Client: The target is putative pterin-4-alpha-carbinolamine dehydratase: MTQRYLRMELSIARAALPGWQAHPTRQALQKRYRFDHFNAAFGFMSRVAMFAEKIDHHPEWSNVYNRVDVVLTTHDAGGVTELDVRMAQFMDEAAAQAGAASLAIPA

The starting nanobody, numbered sequentially, is: QLQLVESGGGLVQAGGSMRLSCAASGSIAGYNMGWHRQAPGKQRELVAAILDTIAMYDDSVKGRFTISRDNTKNTVYLQMNSLKVEDTAVYYCARRGRRGTDWDYWGQGTQVTVSS

The predicted pose of the binder on its target:
Amino acid sequence: MTQRYLRMELSIARAALPGWQAHPTRQALQKRYRFDHFNAAFGFMSRVAMFAEKIDHHPEWSNVYNRVDVVLTTHDAGGVTELDVRMAQFMDEAAAQAGAASLAIPA
Amino acid sequence: QLQLVESGGGLVQAGGSMRLSCAASGSIAGYNMGWHRQAPGKQRELVAAILDTIAMYDDSVKGRFTISRDNTKNTVYLQMNSLKVEDTAVYYCARRGRRGTDWDYWGQGTQVTVSS
Repeated sequence: MTQRYLRMELSIARAALPGWQAHPTRQALQKRYRFDHFNAAFGFMSRVAMFAEKIDHHPEWSNVYNRVDVVLTTHDAGGVTELDVRMAQFMDEAAAQAGAASLAIPA
Repeated sequence: QLQLVESGGGLVQAGGSMRLSCAASGSIAGYNMGWHRQAPGKQRELVAAILDTIAMYDDSVKGRFTISRDNTKNTVYLQMNSLKVEDTAVYYCARRGRRGTDWDYWGQGTQVTVSS
């Protein structure tokens, strides 16, 4: 496989991404967003989905009502790359535009 | 059209150090910049990249190479330490496009030769 993206240390990625946490068991970043209601959460996810398709990089995520849980990693690289950082930055901007609060993920 | 010009290559003994420079004809601020290399008979490979202040490295050069940038001089650097014969290659500076999927501008390359 042609190497297109380089892995980075989780500590370095986290320093650039306030509110993102290291995944406890994977080479991945994680974050939880909370919105006022389902429509805001779905709108956020719809905007992110279009960006994900544009850069051909998709999050592992789930939604329950007004909560969106996100895990970012680059499977082909075996860890976090600049694609994950760019996705995280886009998600933070999109979530802020949708009025989301960032929530700590329980230990 | 942005032009990228590498310099600093040459001949160096194994264990030595070398610093490459990549001068851009325009602003590189806000762009991901990278160094690729191509050894004879091999595919071109990305060895180091820098996104804003975040440096990333291929495992083969991690701990030995340092990428940095000076946006006020529109220049990217690659400090190469503890050089090995297998580091022998033509080194290319490149700019990643705003979408981050492709490299949209490339330099012509500078030869680095590491002798045993």

Consultant: All structures and binding effects here are computed predictions, not experimental measurements.

Client: What is the expected effect of the binder mutation p.Met56His?

Consultant: It is expected to diminish binding. Neither version has a reliable pose, so contacts cannot explain this CDR2 result. The start remains the working design.

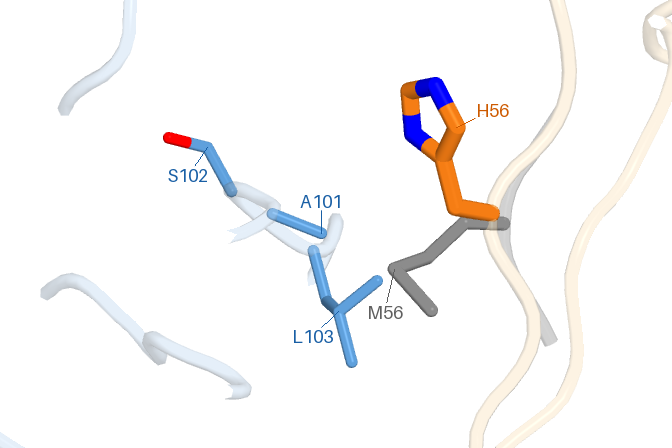
p.Met56His near target Ala101, Ser102 and Leu103, with the old binder overlaid on the new pose (old side chain gray, new orange, target residues blue). Throughout, dashed lines are the polar contacts of just the one model drawn; the text follows the consensus of the predictions, so the two can differ.

Client: How does p.Asp102Tyr compare with the working design?

Consultant: It matches it closely in predicted affinity and is not kept. Trading this CDR3 acid for an aromatic ring leaves the docking uncertain.

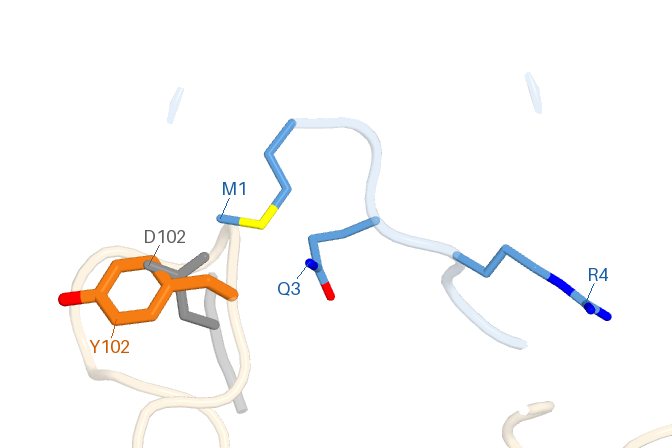
p.Asp102Tyr with target Met1, Gln3 and Arg4.

Client: Does p.Ala49Tyr/p.Asp58Ile show enhanced affinity?

Consultant: No, predicted affinity is diminished. CDR2 gains bulk and loses a charge, but there is no dependable pose, and neither mutation can be blamed individually.

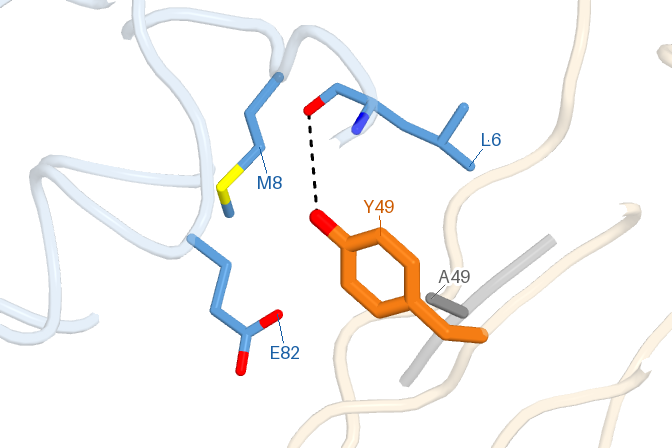
p.Ala49Tyr with target Leu6, Met8 and Glu82.

Client: Does p.Met56Lys/p.Tyr57Arg tend to improve or spoil binding?

Consultant: It tends to spoil modelled binding. Two largely hydrophobic CDR2 side chains become positively charged, with no trustworthy contacts to show which matters.

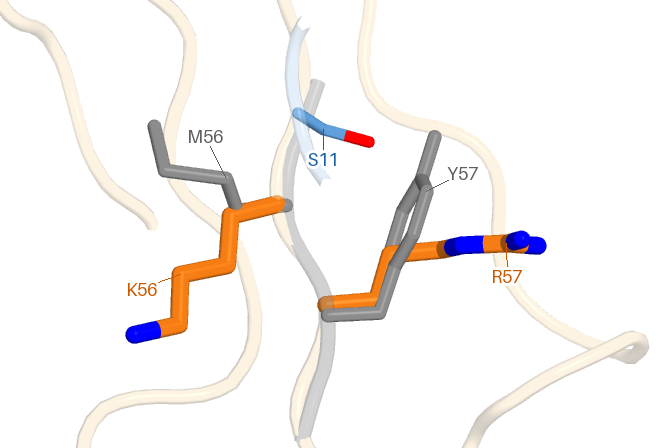
p.Met56Lys/p.Tyr57Arg near target Ser11, with the old binder overlaid on the new pose.

Client: If we swap in p.Ile54Pro, does the binder hold on differently?

Consultant: Yes, it is predicted to lose hold. Proline may restrict the CDR2 backbone unfavorably, though neither version docks clearly enough to tell.

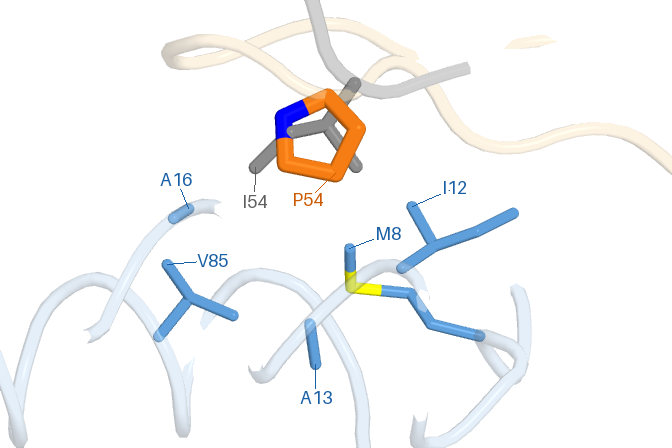
p.Ile54Pro with target Met8, Ala16 and Val85.

Client: What should we expect from p.Met56Trp/p.Asp102Gln?

Consultant: Diminished binding is expected. This step puts a large ring in CDR2 and neutralizes a CDR3 acid. The pose stays unresolved, and the two effects cannot be separated.

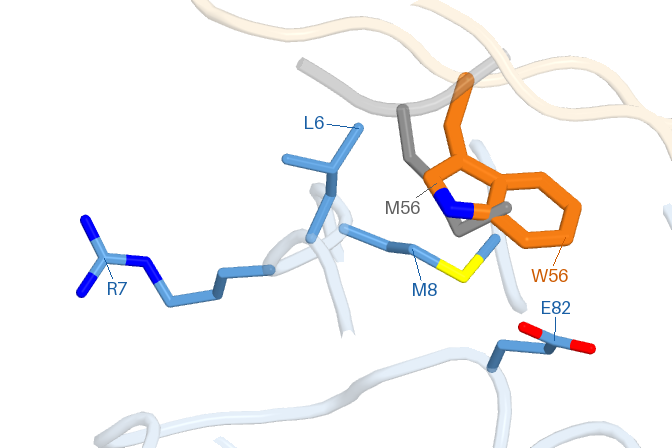
p.Met56Trp with target Leu6, Arg7, Met8 and Glu82.

Client: How does p.Met56Tyr compare?

Consultant: Its computed affinity falls short of the working design's. A rigid ring replaces a flexible chain, without reliable contacts to explain the loss.

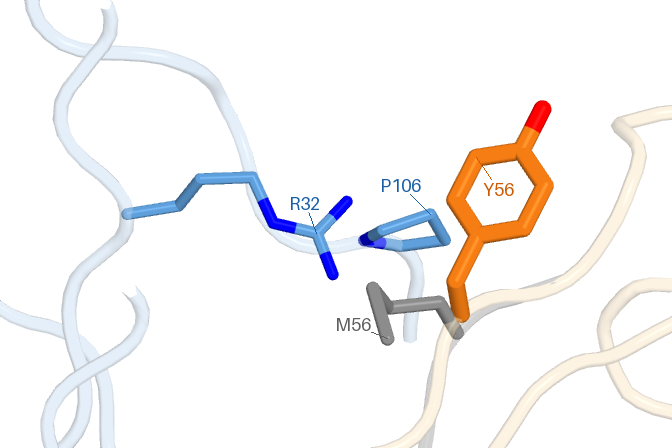
p.Met56Tyr near target Arg32 and Pro106, with the old binder overlaid on the new pose.

Client: Does p.Arg96Tyr enhance affinity?

Consultant: No, modelled affinity drops. CDR3 loses a positive charge and the binder's placement is still uncertain, so we stay with the starting sequence.

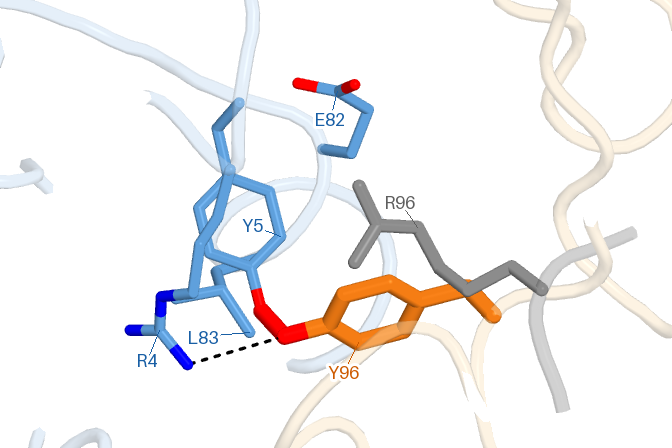
p.Arg96Tyr with target Arg4, Tyr5, Glu82 and Leu83.

Client: Does p.Arg99Trp improve or spoil binding?

Consultant: It improves predicted binding and becomes the working design. A credible pose now emerges, with Trp99 in CDR3 resting against target Phe51 and Phe90. Its broad indole ring probably suits these helical aromatic residues better than charged arginine does.

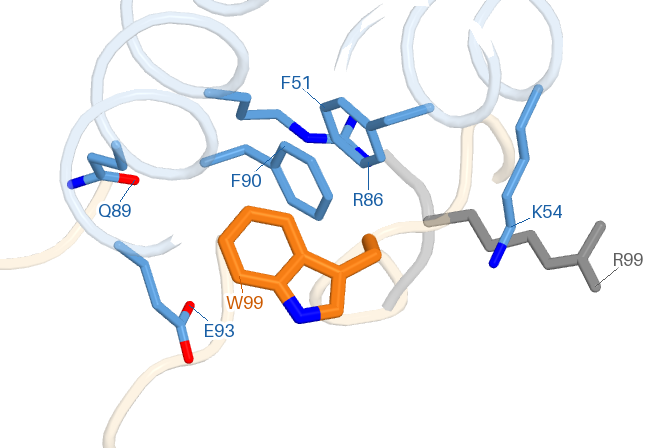
p.Arg99Trp with target Phe51, Lys54, Gln89 and Phe90.

Client: If we swap in p.Met56His on this background, does the hold change?

Consultant: Yes, the predicted hold is far weaker. Binder Met56 lies against target Leu6, Met8 and Glu82, whereas histidine leaves no reliable pose. A shorter, more polar ring plausibly fits this largely greasy patch poorly.

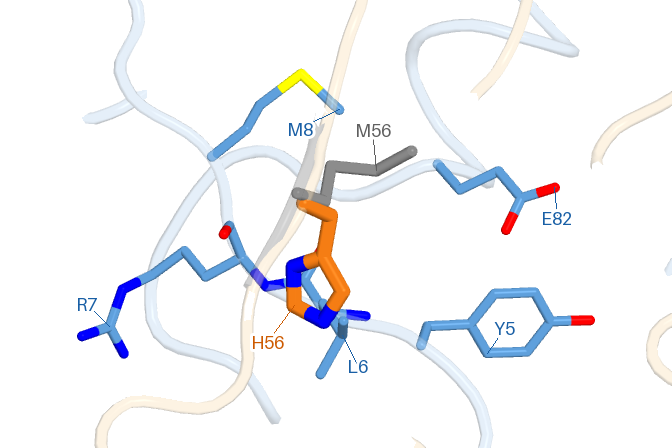
p.Met56His overlaid on the earlier design's pose, with target Leu6, Met8 and Glu82.

Client: What is the expected effect of p.Met56Ile?

Consultant: It is expected to diminish binding, so methionine stays. The same packing gives way to uncertain docking. Hydrophobicity alone seems insufficient, perhaps because branched isoleucine lacks methionine's reach and flexibility.

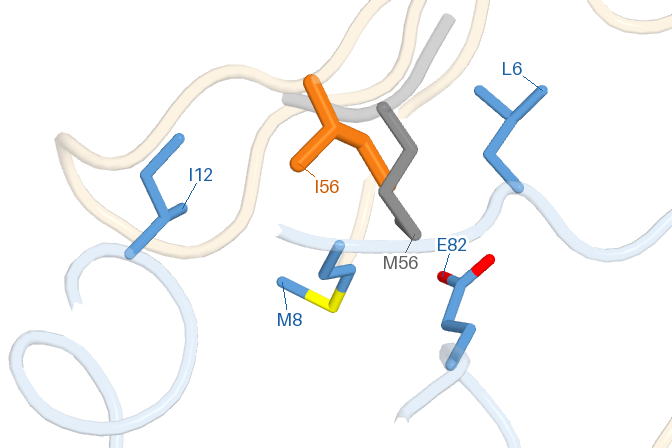
p.Met56Ile with target Leu6, Met8, Ile12 and Glu82.

Client: How does p.Asn32Asp compare with the working design?

Consultant: It far outperforms it in predicted affinity and is carried forward. In CDR1, Asn32 touches and hydrogen-bonds to target Glu82, while Asp32 instead forms a salt bridge with target Arg86.

Elsewhere, binder Leu51 gains a backbone hydrogen bond to target Gln89, and binder Ile54 and Met56 gain packing against target Leu17 and Arg7, respectively. Binder Arg96 loses contact with target Tyr5 and Glu82. The new charge pair may reseat the binder so that CDR2 fits more closely.

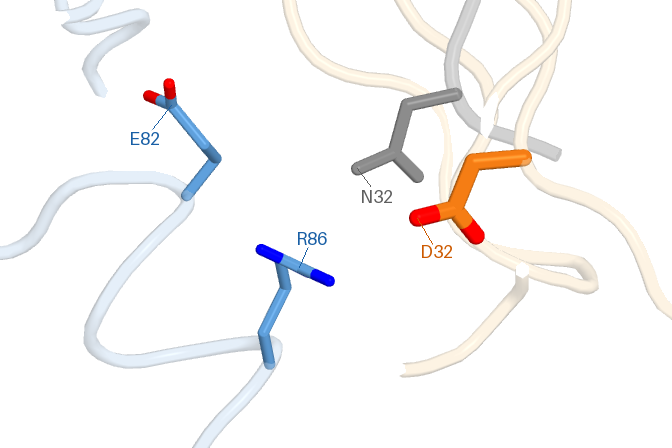
p.Asn32Asp with target Glu82 and Arg86.

Client: Does p.Trp99His show enhanced affinity?

Consultant: No, predicted affinity is greatly diminished. Trp99 now nestles against target Phe51, Gln89 and Phe90, with a backbone hydrogen bond to Lys54 and another hydrogen bond to Glu93. With histidine the pose becomes uncertain, probably because its smaller ring cannot cover that surface.

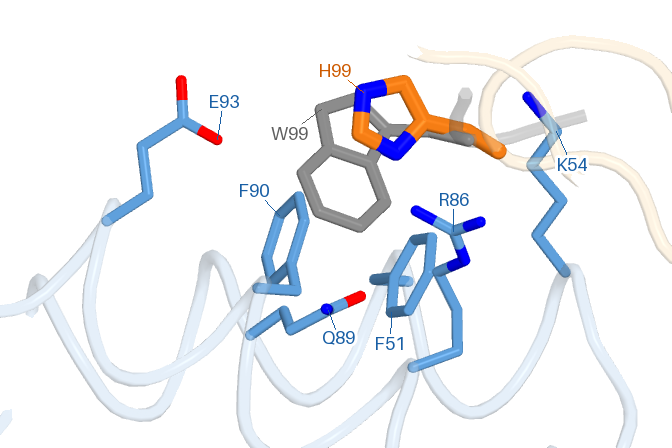
p.Trp99His with target Phe51, Lys54, Gln89, Phe90 and Glu93.

Client: Does p.Met56Tyr improve or spoil binding with Asp32 and Trp99 in place?

Consultant: It spoils modelled binding badly. Met56 fits between the target's Leu6, Arg7 and Met8 loop and its Thr81, Glu82 and Val85. Tyrosine yields no dependable pose, suggesting that this space favors a slender chain.

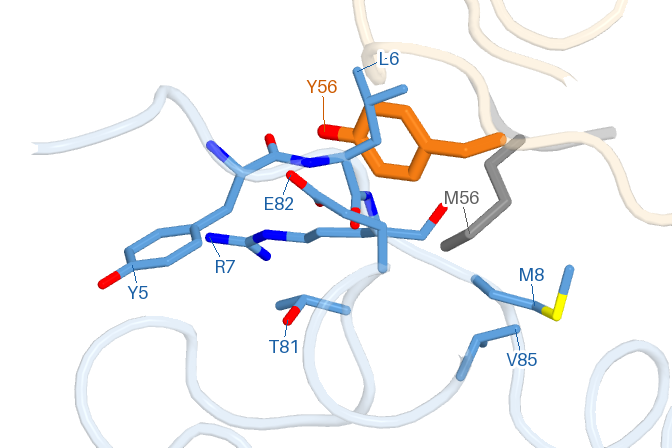
p.Met56Tyr overlaid on the earlier design's pose, with target Leu6, Met8, Thr81 and Val85.

Client: If we swap in p.Arg96Glu, does the binder hold on differently?

Consultant: Yes, it is predicted to lose much of its hold. Binder Arg96 leans on target Arg86 despite their like charges, so an acid looks attractive, yet glutamate leaves the docking unresolved. Arginine's packing may matter more than the repulsion, but the contacts do not settle this.

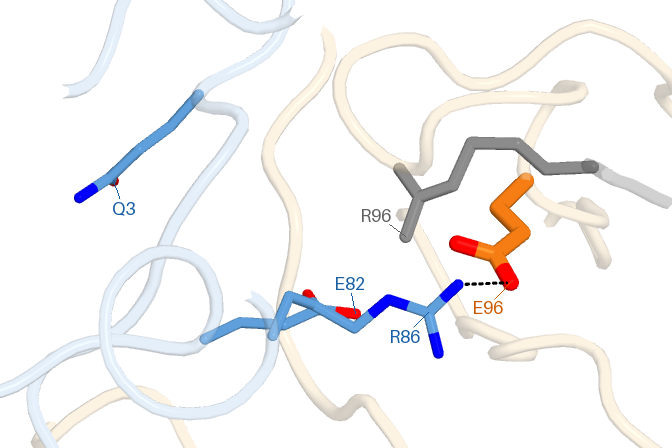
p.Arg96Glu with target Gln3, Glu82 and Arg86.

Client: What is the expected effect of p.Asp32Gln?

Consultant: Binding is expected to fall sharply. The salt bridge to target Arg86 gives way to a hydrogen bond with Glu82, and the contacts that binder Leu51, Ile54 and Met56 gain alongside aspartate disappear. Both neutral amides behave alike, which points to the negative charge as the useful feature.

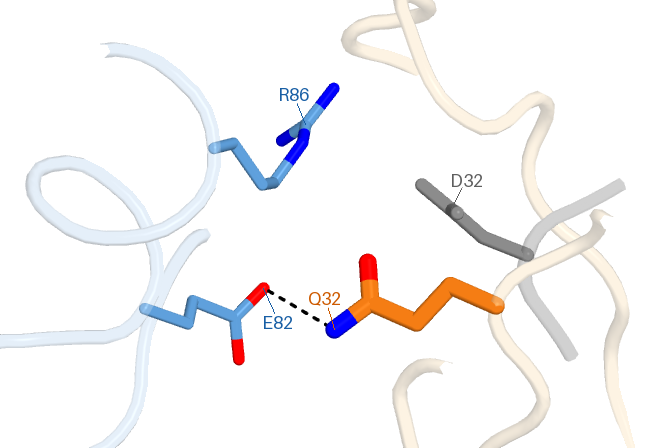
p.Asp32Gln with target Glu82 and Arg86.

Client: How does p.Ala29Ser/p.Asp102Glu compare?

Consultant: It outperforms the working design in computed affinity, and both mutations are kept. CDR1 gains a hydroxyl and the CDR3 acid lengthens, but neither position steadily touches the target before or after. Contacts do not explain the gain, and the credit belongs to the pair.

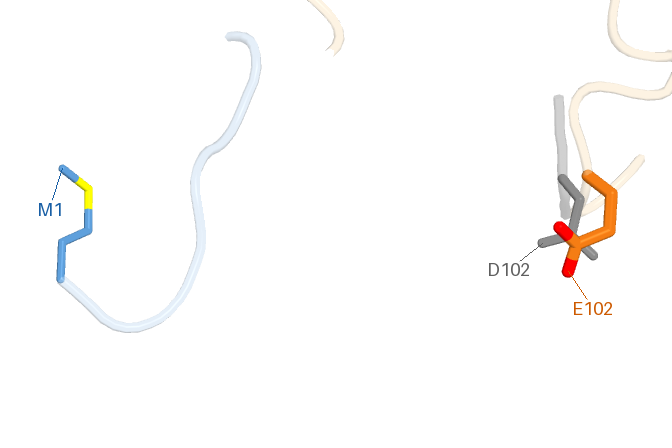
p.Asp102Glu with target Met1.

Client: Does p.Tyr57Met enhance affinity?

Consultant: No, predicted affinity is comparable, and tyrosine stays. Tyr57 in CDR2 shares a backbone-to-backbone hydrogen bond with target Arg7, while methionine only grazes Leu6 and Arg7. The side chain itself may contribute little.

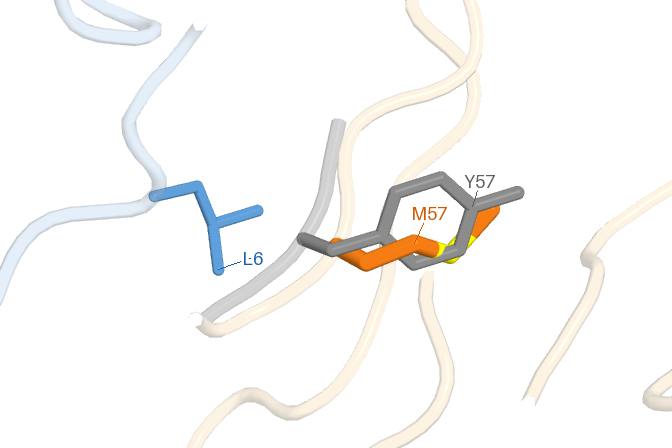
p.Tyr57Met with target Leu6.

Client: Does p.Arg98Met tend to improve or spoil binding?

Consultant: It severely spoils predicted binding and is dropped. Arg98 in CDR3 makes a backbone hydrogen bond to target Arg86, and with methionine the pose is no longer reliable. A backbone contact does not directly explain a side-chain preference, though arginine might help shape the loop carrying Trp99.

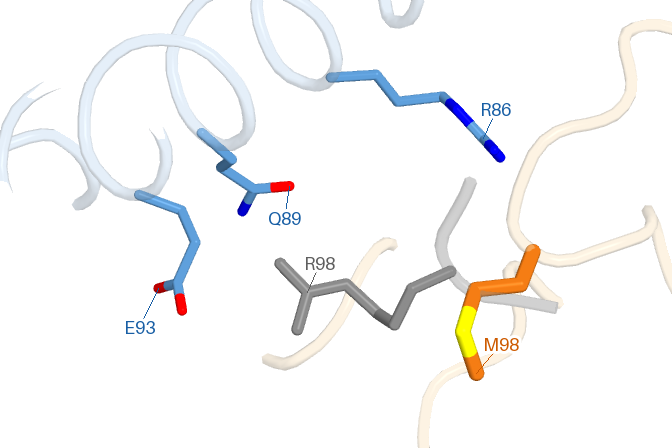
p.Arg98Met with target Arg86, Gln89 and Glu93.

Client: Which design is best overall?

Consultant: The one carrying p.Ala29Ser/p.Asn32Asp/p.Arg99Trp/p.Asp102Glu. It is predicted to bind far better than the start, with moderate confidence in its interface: QLQLVESGGGLVQAGGSMRLSCAASGSISGYDMGWHRQAPGKQRELVAAILDTIAMYDDSVKGRFTISRDNTKNTVYLQMNSLKVEDTAVYYCARRGRWGTEWDYWGQGTQVTVSS

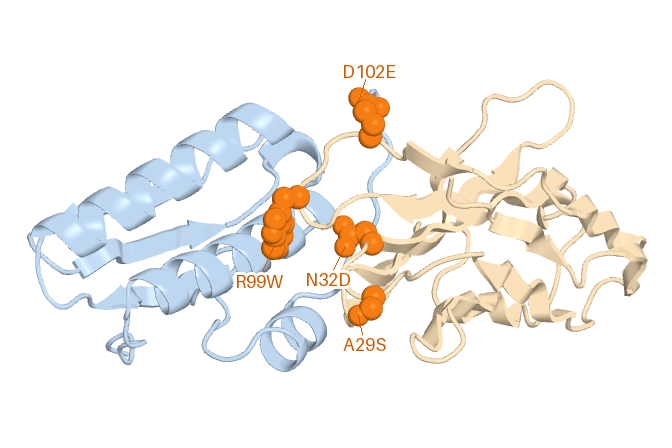
The final complex, with the target pale blue, the binder pale orange and side chains that differ from the start as orange spheres.

Client: What does this target want from a binder?

Consultant: The predictions favor a large aromatic at binder position 99 against target Phe51 and Phe90, aspartate at 32 facing target Arg86, and flexible methionine at 56 between target Leu6, Met8 and Val85. They also favor keeping binder Arg96 and Arg98 near target Arg86, and Ser29 with Glu102 for reasons that remain unclear.

Around this core, binder Leu51 and Ile54 add hydrophobic packing. Binder Glu45 and Asp58 form modelled salt bridges with target Arg4, as do binder Asp59 with target Arg7 and binder Lys62 with target Glu9, though no step isolates their value.

The predictions argue against rings or branching at 56, a small polar ring at 99, neutral amides at 32, and reversing Arg96's charge merely because it sits beside another arginine.